# Edits to a minibinder against a Pseudomonas carrier domain-containing protein

The target is a carrier domain-containing protein from Pseudomonas, or possibly one domain of it: MCSATAAALQTQVMNDVLGLCARLLKVTQEQLHAGQNFFALGGSSLQALQLCALLEQRHPQLCGEDGIDLTLIVGTATLGEFVDALLQGAVGRPVGAISEGEL

We start from this minibinder: SREALEEALRILLRKKRVVHPHVEEWNKRLREAAQVYVDAKASGASEEKVEEARRRIKETIKIAEKFDIGEIKIDIGIRRVRRRLAELAAQ

This is the structural model for those sequences.
Amino acid sequence: MCSATAAALQTQVMNDVLGLCARLLKVTQEQLHAGQNFFALGGSSLQALQLCALLEQRHPQLCGEDGIDLTLIVGTATLGEFVDALLQGAVGRPVGAISEGEL
Amino acid sequence: SREALEEALRILLRKKRVVHPHVEEWNKRLREAAQVYVDAKASGASEEKVEEARRRIKETIKIAEKFDIGEIKIDIGIRRVRRRLAELAAQ
């Protein structure tokens, strides 16, 4: 896989995450950026589960057998780090290199 | 019966009134704990402080989720009872 293809997927997934966050948090997407944290923006635990479920529907290739792990969004400080963790998991199931947050 | 449904609705509305402030409080605490974590990472705080902030989010989200789920169950009950009362009124 070339670097340009990976960058395009990252951008697409990042934009999708920002759009879903905007929908769930009822803000405009222009108010959101990759350096923000979902819970610091006012997201609830229930909304985090909703975000994961919606991402699974849009990007089933990013999921393991049990769907997107909530610990990824809890354990990453920013949405950018969350997206990077999602992509790392999808590309080859990284060798246990997941964010430190656990549920 | 209509009377039973009306009593059930009164009970559910009272339960919501008791539970809703806890939902608000624990989600506020979650937002604050997340901000502490973000600030610790951004400022280059010690690994001990970063890990403590992460632990605090983990504990807070468990409690917030419990209240969120509890309120959702109450809301579902209210919608079902109101639907049943509306159906009786249309007969």

All the structures and effects that follow are computed predictions, plausible but untested by experiment.

1. With the starting binder as our template, we make two edits in helix 2, E65L and I72H. E65 rests against the target's S45, and I72 against its L46. The pair is predicted to stabilize the complex, and this design becomes the template. L65 keeps the S45 contact, adds a hydrogen bond to it through its own backbone, and reaches target L49, while H72 stays on L46. Elsewhere, binder N27 gains a hydrogen bond to the S45 backbone, and binder L30 and R54 meet target S45 and G75, respectively. Leucine probably suits the nonpolar L49 better than a charged glutamate does, but we cannot divide the credit between the edits.

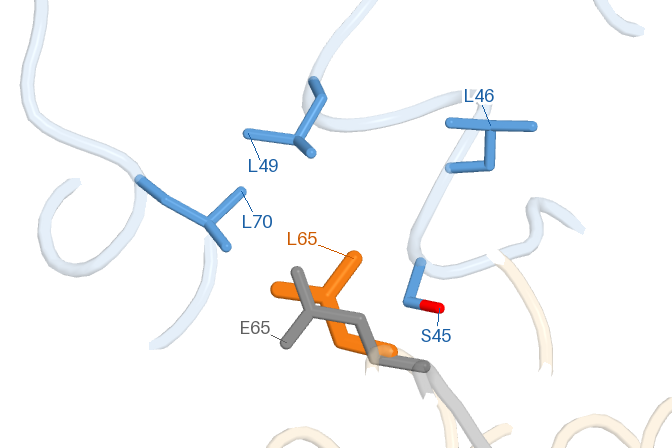
E65L is shown with the old side chain in gray, the new one in orange, and target S45, L46, L49 and L70 in blue. In every panel, a dashed line is a polar contact in that particular model; some don't hold up in repeat predictions, and the text doesn't count them.

2. In helix 1, we try A34R with V38A. A34 lies against the target's F39 and A40, and V38 touches its N37. Predicted affinity decreases sharply, so we keep the template. The binder can no longer be placed reliably, which leaves no new contacts to inspect. A long, charged arginine may not fit where a methyl group sat, though shortening the valine could also contribute.

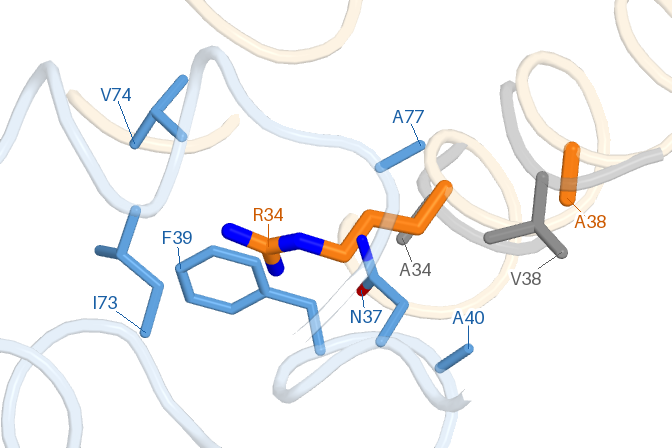
A34R and V38A are laid onto the template's pose, near target N37, F39 and A40.

3. N27Q lengthens a helix 1 side chain by one carbon. N27 touches target S44 and hydrogen-bonds to the backbone of S45. Predicted affinity is essentially unchanged, and the edit is not carried forward. Q27 still touches S44 but bonds to the backbone of target G42 and G43 instead. Binder L30 loses its contact with S45, and binder A64 its backbone hydrogen bond to that serine. The longer amide seems to compensate by finding other partners along the target's loop.

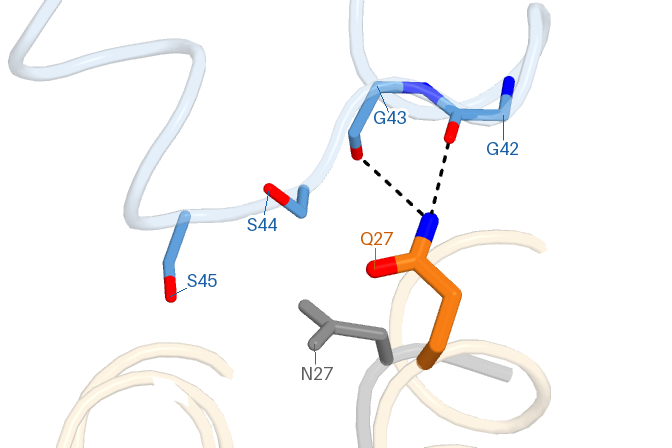
N27Q is shown beside target G42, G43, S44 and S45.

4. Now we combine R31L and V38H in helix 1. R31 lies along the target's F39 and A40, and V38 meets its N37. These edits are predicted to destabilize the complex, and we set them aside. The binder shifts, with L31 only grazing N37, F39 and A40. H38 sits against target G75, T76 and A77 and hydrogen-bonds to the G75 backbone, while binder Y37 loses its own bond there. Binder L30 and A34 pick up target V74 but give up S45 and F39, respectively. The shifted arrangement appears to fit less well, and either edit could be responsible.

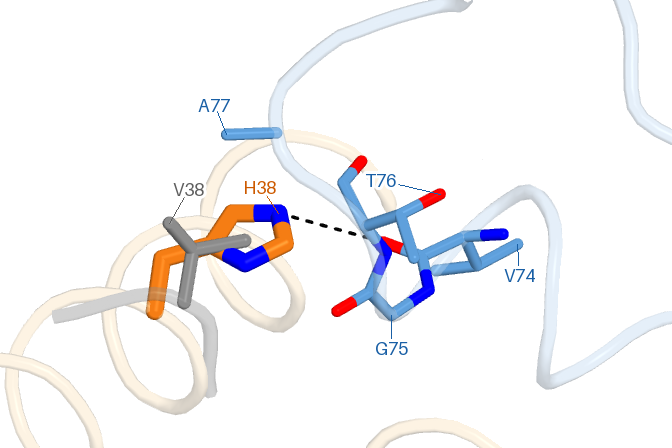
V38H is shown near target V74, G75, T76 and A77, with the old binder laid onto the new pose.

5. This design has an edit in each helix, Y37G and D68L. Y37 covers target T76 and A77 and hydrogen-bonds to the G75 backbone. D68 bonds to the target's S45 side chain and to the backbone of S45 and L46, and also leans on L46. The result is a large decrease in predicted affinity, so the template stands. No dependable bound arrangement emerges. Glycine removes the ring and tends to weaken a helix, while a leucine side chain cannot accept aspartate's hydrogen bonds. Either loss could matter.

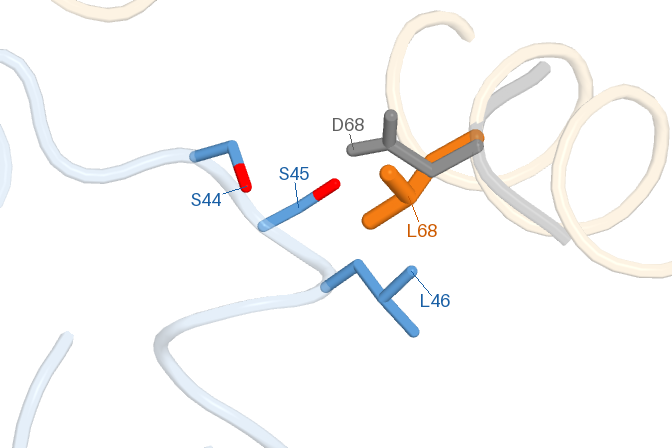
D68L is laid onto the template's pose, beside target S44, S45 and L46.

6. With N27E, we replace the amide that touches target S44 and bonds to the S45 backbone. Predicted affinity decreases, and N27 stays. E27 does form a hydrogen bond with S45, but the bond to the backbone and the S44 contact are gone. Binder R54 also leaves target G75, and binder A64 loses its bond to S45. Glutamine is about the same size and was tolerated, so the likely problem is chemical: a carboxylate is charged and cannot donate hydrogen bonds as an amide can.

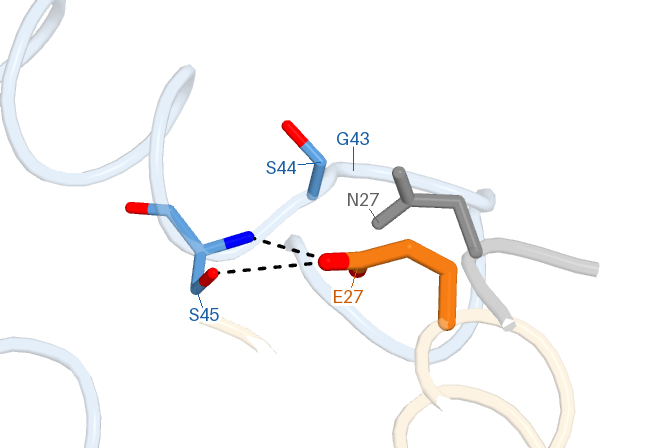
N27E is shown with target G43, S44 and S45.

7. Next is Y37E, at the helix 1 tyrosine that bonds to the target's G75 backbone and lies over T76 and A77. The edit is predicted to destabilize the complex and is dropped. E37 touches only A77. Binder V38 comes away from target N37, and the bond from binder A64 to target S45 disappears. One plausible cost is placing a negative charge against the nonpolar A77, on a part of the target that also carries the acidic E81.

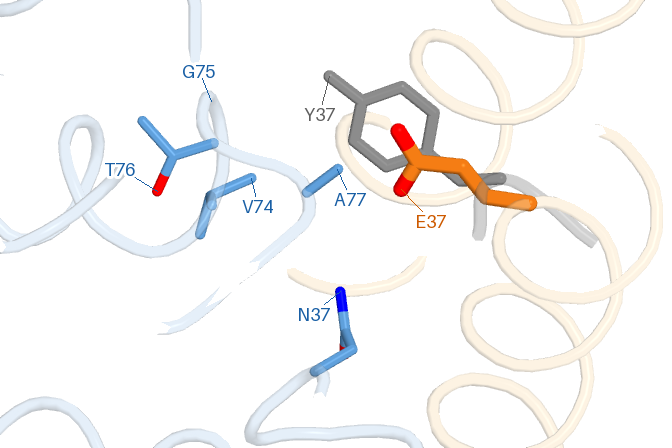
Y37E is shown among target N37, G75, T76 and A77.

8. In helix 2, we make I61F. The isoleucine sits among the target's F39, S45, L70 and V74, a mostly hydrophobic patch. Predicted affinity increases greatly, and we adopt this design as the template. F61 has the same neighbors, so the identity of the contacts does not explain the gain. The larger, flat ring probably fills the space more completely, burying more nonpolar surface and perhaps interacting favorably with the ring of F39.

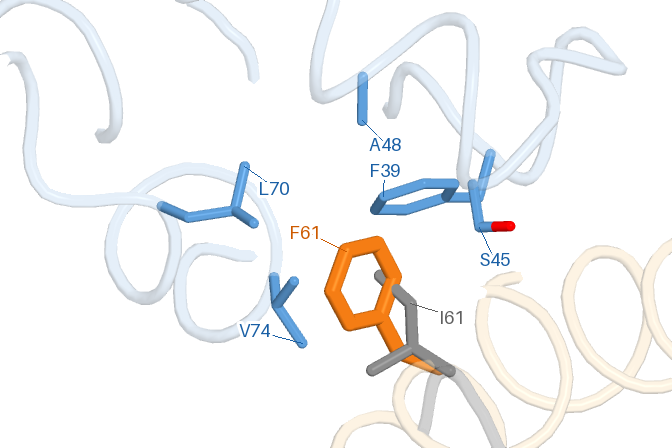
I61F is shown with target F39, S45, A48, L70 and V74.

9. At the same position, F61H exchanges one aromatic ring for another against target F39, S45, L70 and V74. This is predicted to destabilize the complex severely, so we retain F61. H61 touches all the same residues. Binder D68 gains a bond to the S45 backbone, but binder N27 and A64 lose their bonds to S45, and binder K58 leaves V74. Histidine is smaller and more polar, and burying its nitrogens in an oily patch probably costs interactions with water that the target cannot replace.

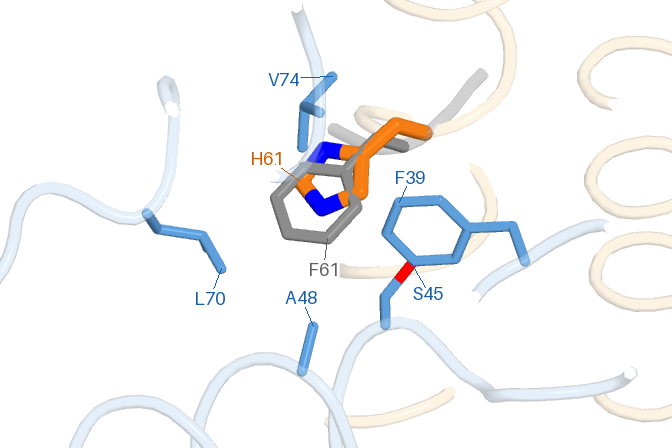
F61H is shown with target F39, S45, A48, L70 and V74.

10. We return to helix 1 for Y37I. In this template, Y37 lies across target G75, T76 and A77 and bonds to the G75 backbone. Predicted affinity holds about level, and the template keeps its tyrosine. I37 contacts only A77, just as glutamate did in design 7. The comparison suggests that the tyrosine's hydrogen bond is dispensable, provided an uncharged side chain with some hydrophobic bulk covers A77.

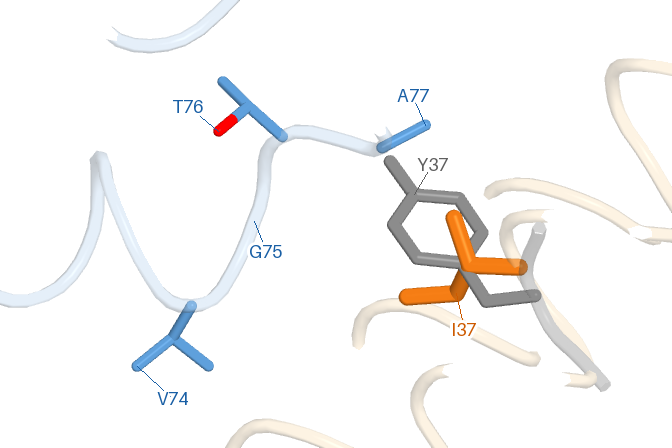
Y37I is shown beside target V74, G75, T76 and A77.

11. I69V trims one carbon from a helix 2 residue that has no consistent contact with the target in this template. The complex is predicted to be about as stable as before, and we leave I69 in place. V69 makes no lasting contact either, so this conservative swap presumably changes little that the target can feel.

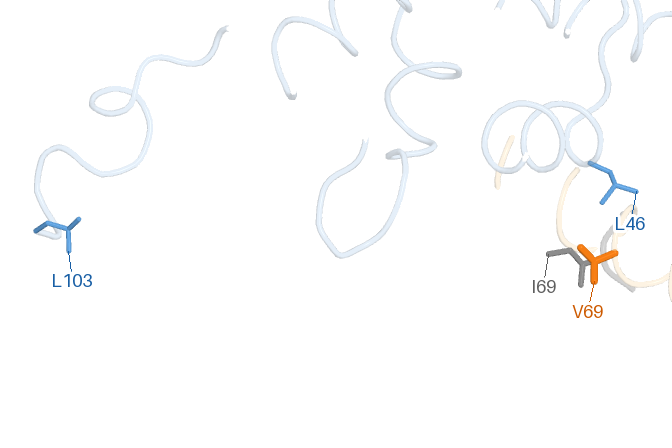
I69V is shown with target L46 and L103.

12. R54K swaps one positive side chain for another in helix 2. Here R54 touches target G75 and hydrogen-bonds to its backbone. There is no appreciable change in predicted affinity, and the template remains as it is. K54 keeps the contact without the hydrogen bond. That bond therefore seems to be worth little, perhaps because water can satisfy the backbone equally well.

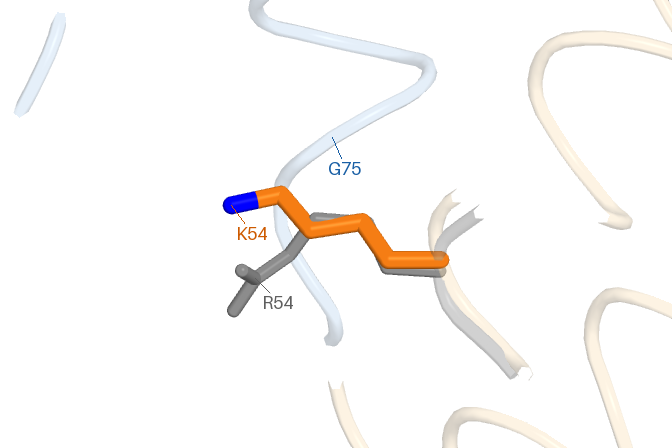
R54K is shown next to target G75.

13. Now we edit two neighbors in helix 2, with I57A and K58A. I57 only brushes the target's F39 and V74, while K58 rests on V74. Together, the edits increase predicted affinity, giving us a new template. Both alanines make just glancing contact with V74. Binder N27 adds a hydrogen bond to target S45, and binder L65 settles on target L49, a contact that comes and goes among these designs. Meanwhile, binder A34 loses target A40, and binder K41 loses target A77. Small, helix-favoring alanines may let the surrounding residues seat better, although neither edit is tested alone.

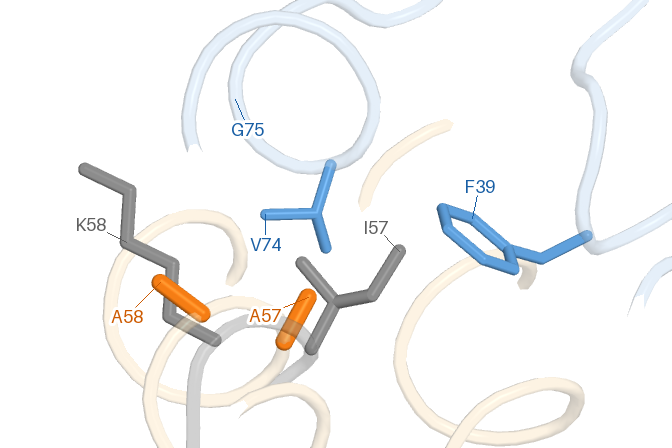
I57A and K58A are shown with target F39, V74 and G75.

14. We pair N27D with R31L in helix 1. N27 now touches target S44 and bonds to both the backbone and the side chain of S45, while R31 lies against target F39 and G42. The combination is predicted to destabilize the complex, and we keep neither edit. D27 hardly reaches S44 and S45, L31 skims F39, A40 and G42, and binder L65 loses target L49. Both edited positions seem to loosen their hold. R31L also appears in design 4, but with a partner there too, so its own cost is unknown.

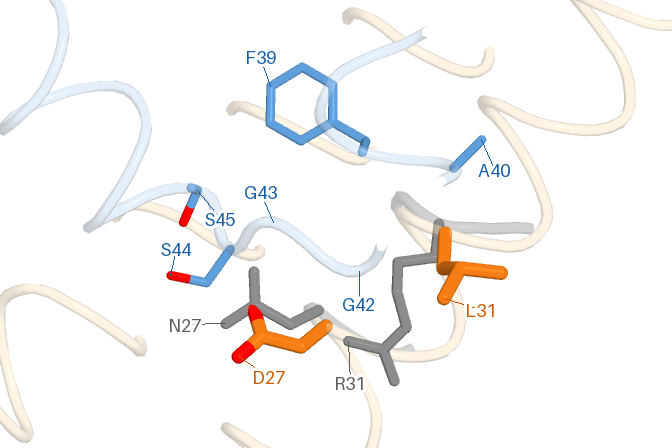
N27D and R31L are shown along target F39, A40, G42, G43, S44 and S45.

15. Consider L30Y in helix 1 together with F61L in helix 2. Both original residues touch target F39 and S45, and F61 also reaches A48, L70 and V74. Predicted affinity decreases steeply, and the template is retained. The binder's placement is too uncertain for us to read contacts. Leucine may underfill the space that phenylalanine occupies, as isoleucine seems to, while tyrosine may crowd the adjoining surface.

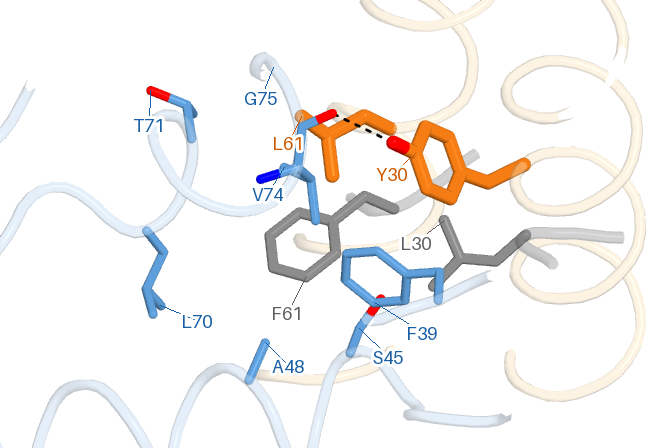
L30Y and F61L are laid onto the template's pose, among target F39, S45, A48, L70 and V74.

16. N27T puts a hydroxyl in place of the amide that touches target S44 and bonds to S45. We see a decrease in predicted affinity, so asparagine stays. T27 still touches S44 but makes no hydrogen bond to S45. Binder R31 gains target A40 and binder D68 gains a bond to the S45 backbone, while binder L65 loses target L49. The short, branched threonine probably cannot reach the target's backbone as asparagine and glutamine do.

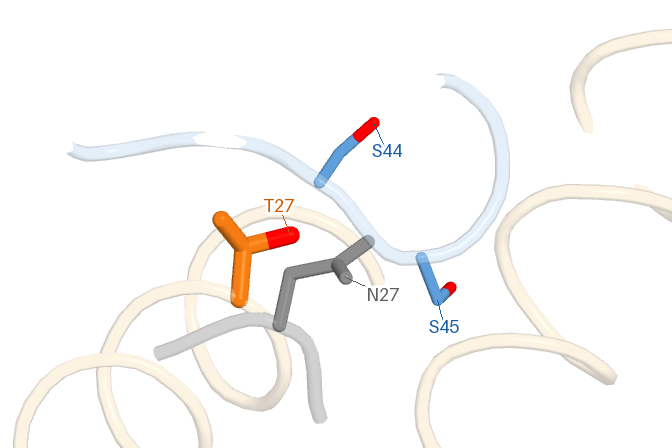
N27T is shown beside target S44 and S45.

17. In helix 2, we combine R54A and I69V. R54 touches target G75, and in this template I69 rests on target L49. The pair is predicted neither to stabilize nor to destabilize the complex appreciably, and the template is unchanged. A54 has no persistent contact, and V69 only grazes L49. Both original contacts appear to be peripheral, in line with designs 11 and 12.

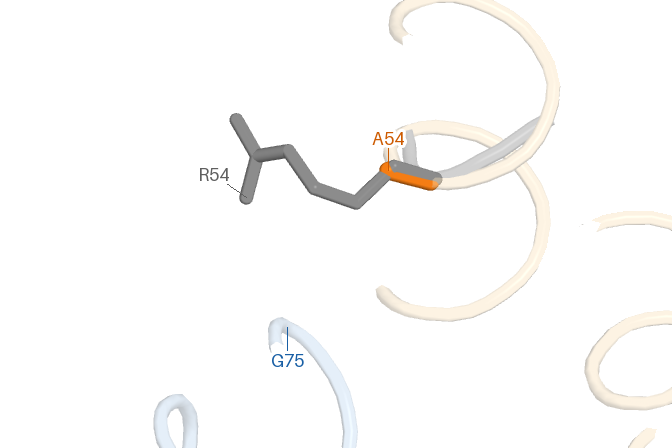
R54A is shown with target G75.

The best of the series is design 13. It carries I57A, K58A, I61F, E65L and I72H, its interface is modelled with confidence, and its predicted affinity is far higher than that of the starting binder.

Here is its sequence: SREALEEALRILLRKKRVVHPHVEEWNKRLREAAQVYVDAKASGASEEKVEEARRRAAETFKIALKFDIGEHKIDIGIRRVRRRLAELAAQ

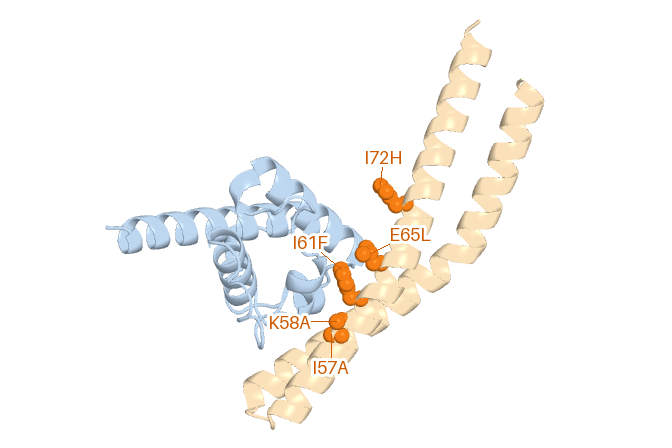
The whole final complex is shown with the target in pale blue, the binder in pale orange, and the side chains that differ from the start as orange spheres.

So what does this target want from a binder? Above all, the predictions favor a large, nonpolar ring at binder position 61, set into the patch formed by target F39, A48, L70 and V74. Phenylalanine does far better there than isoleucine or histidine. Beside that patch, they favor hydrogen bonds around target S45. Binder position 27 does best with a neutral amide, asparagine or glutamine, that can reach the target's backbone. Binder D68 and the backbone of A64 and L65 also bond to S45, although their separate contributions are untested. At binder position 37, tyrosine or isoleucine provides suitable cover for target A77.

The predictions also favor two pairs in the binder, L65 with H72 near target L49 and L46, and A57 with A58 near target V74. Binder positions 54 and 69 tolerate the smaller residues tried.

The single edits to avoid are histidine at 61, glutamate at 27 or 37, and threonine at 27. On the less direct evidence of paired edits, the predictions also argue for keeping binder position 34 small, avoiding glycine at 37, and leaving L30, R31, V38 and D68 as they are.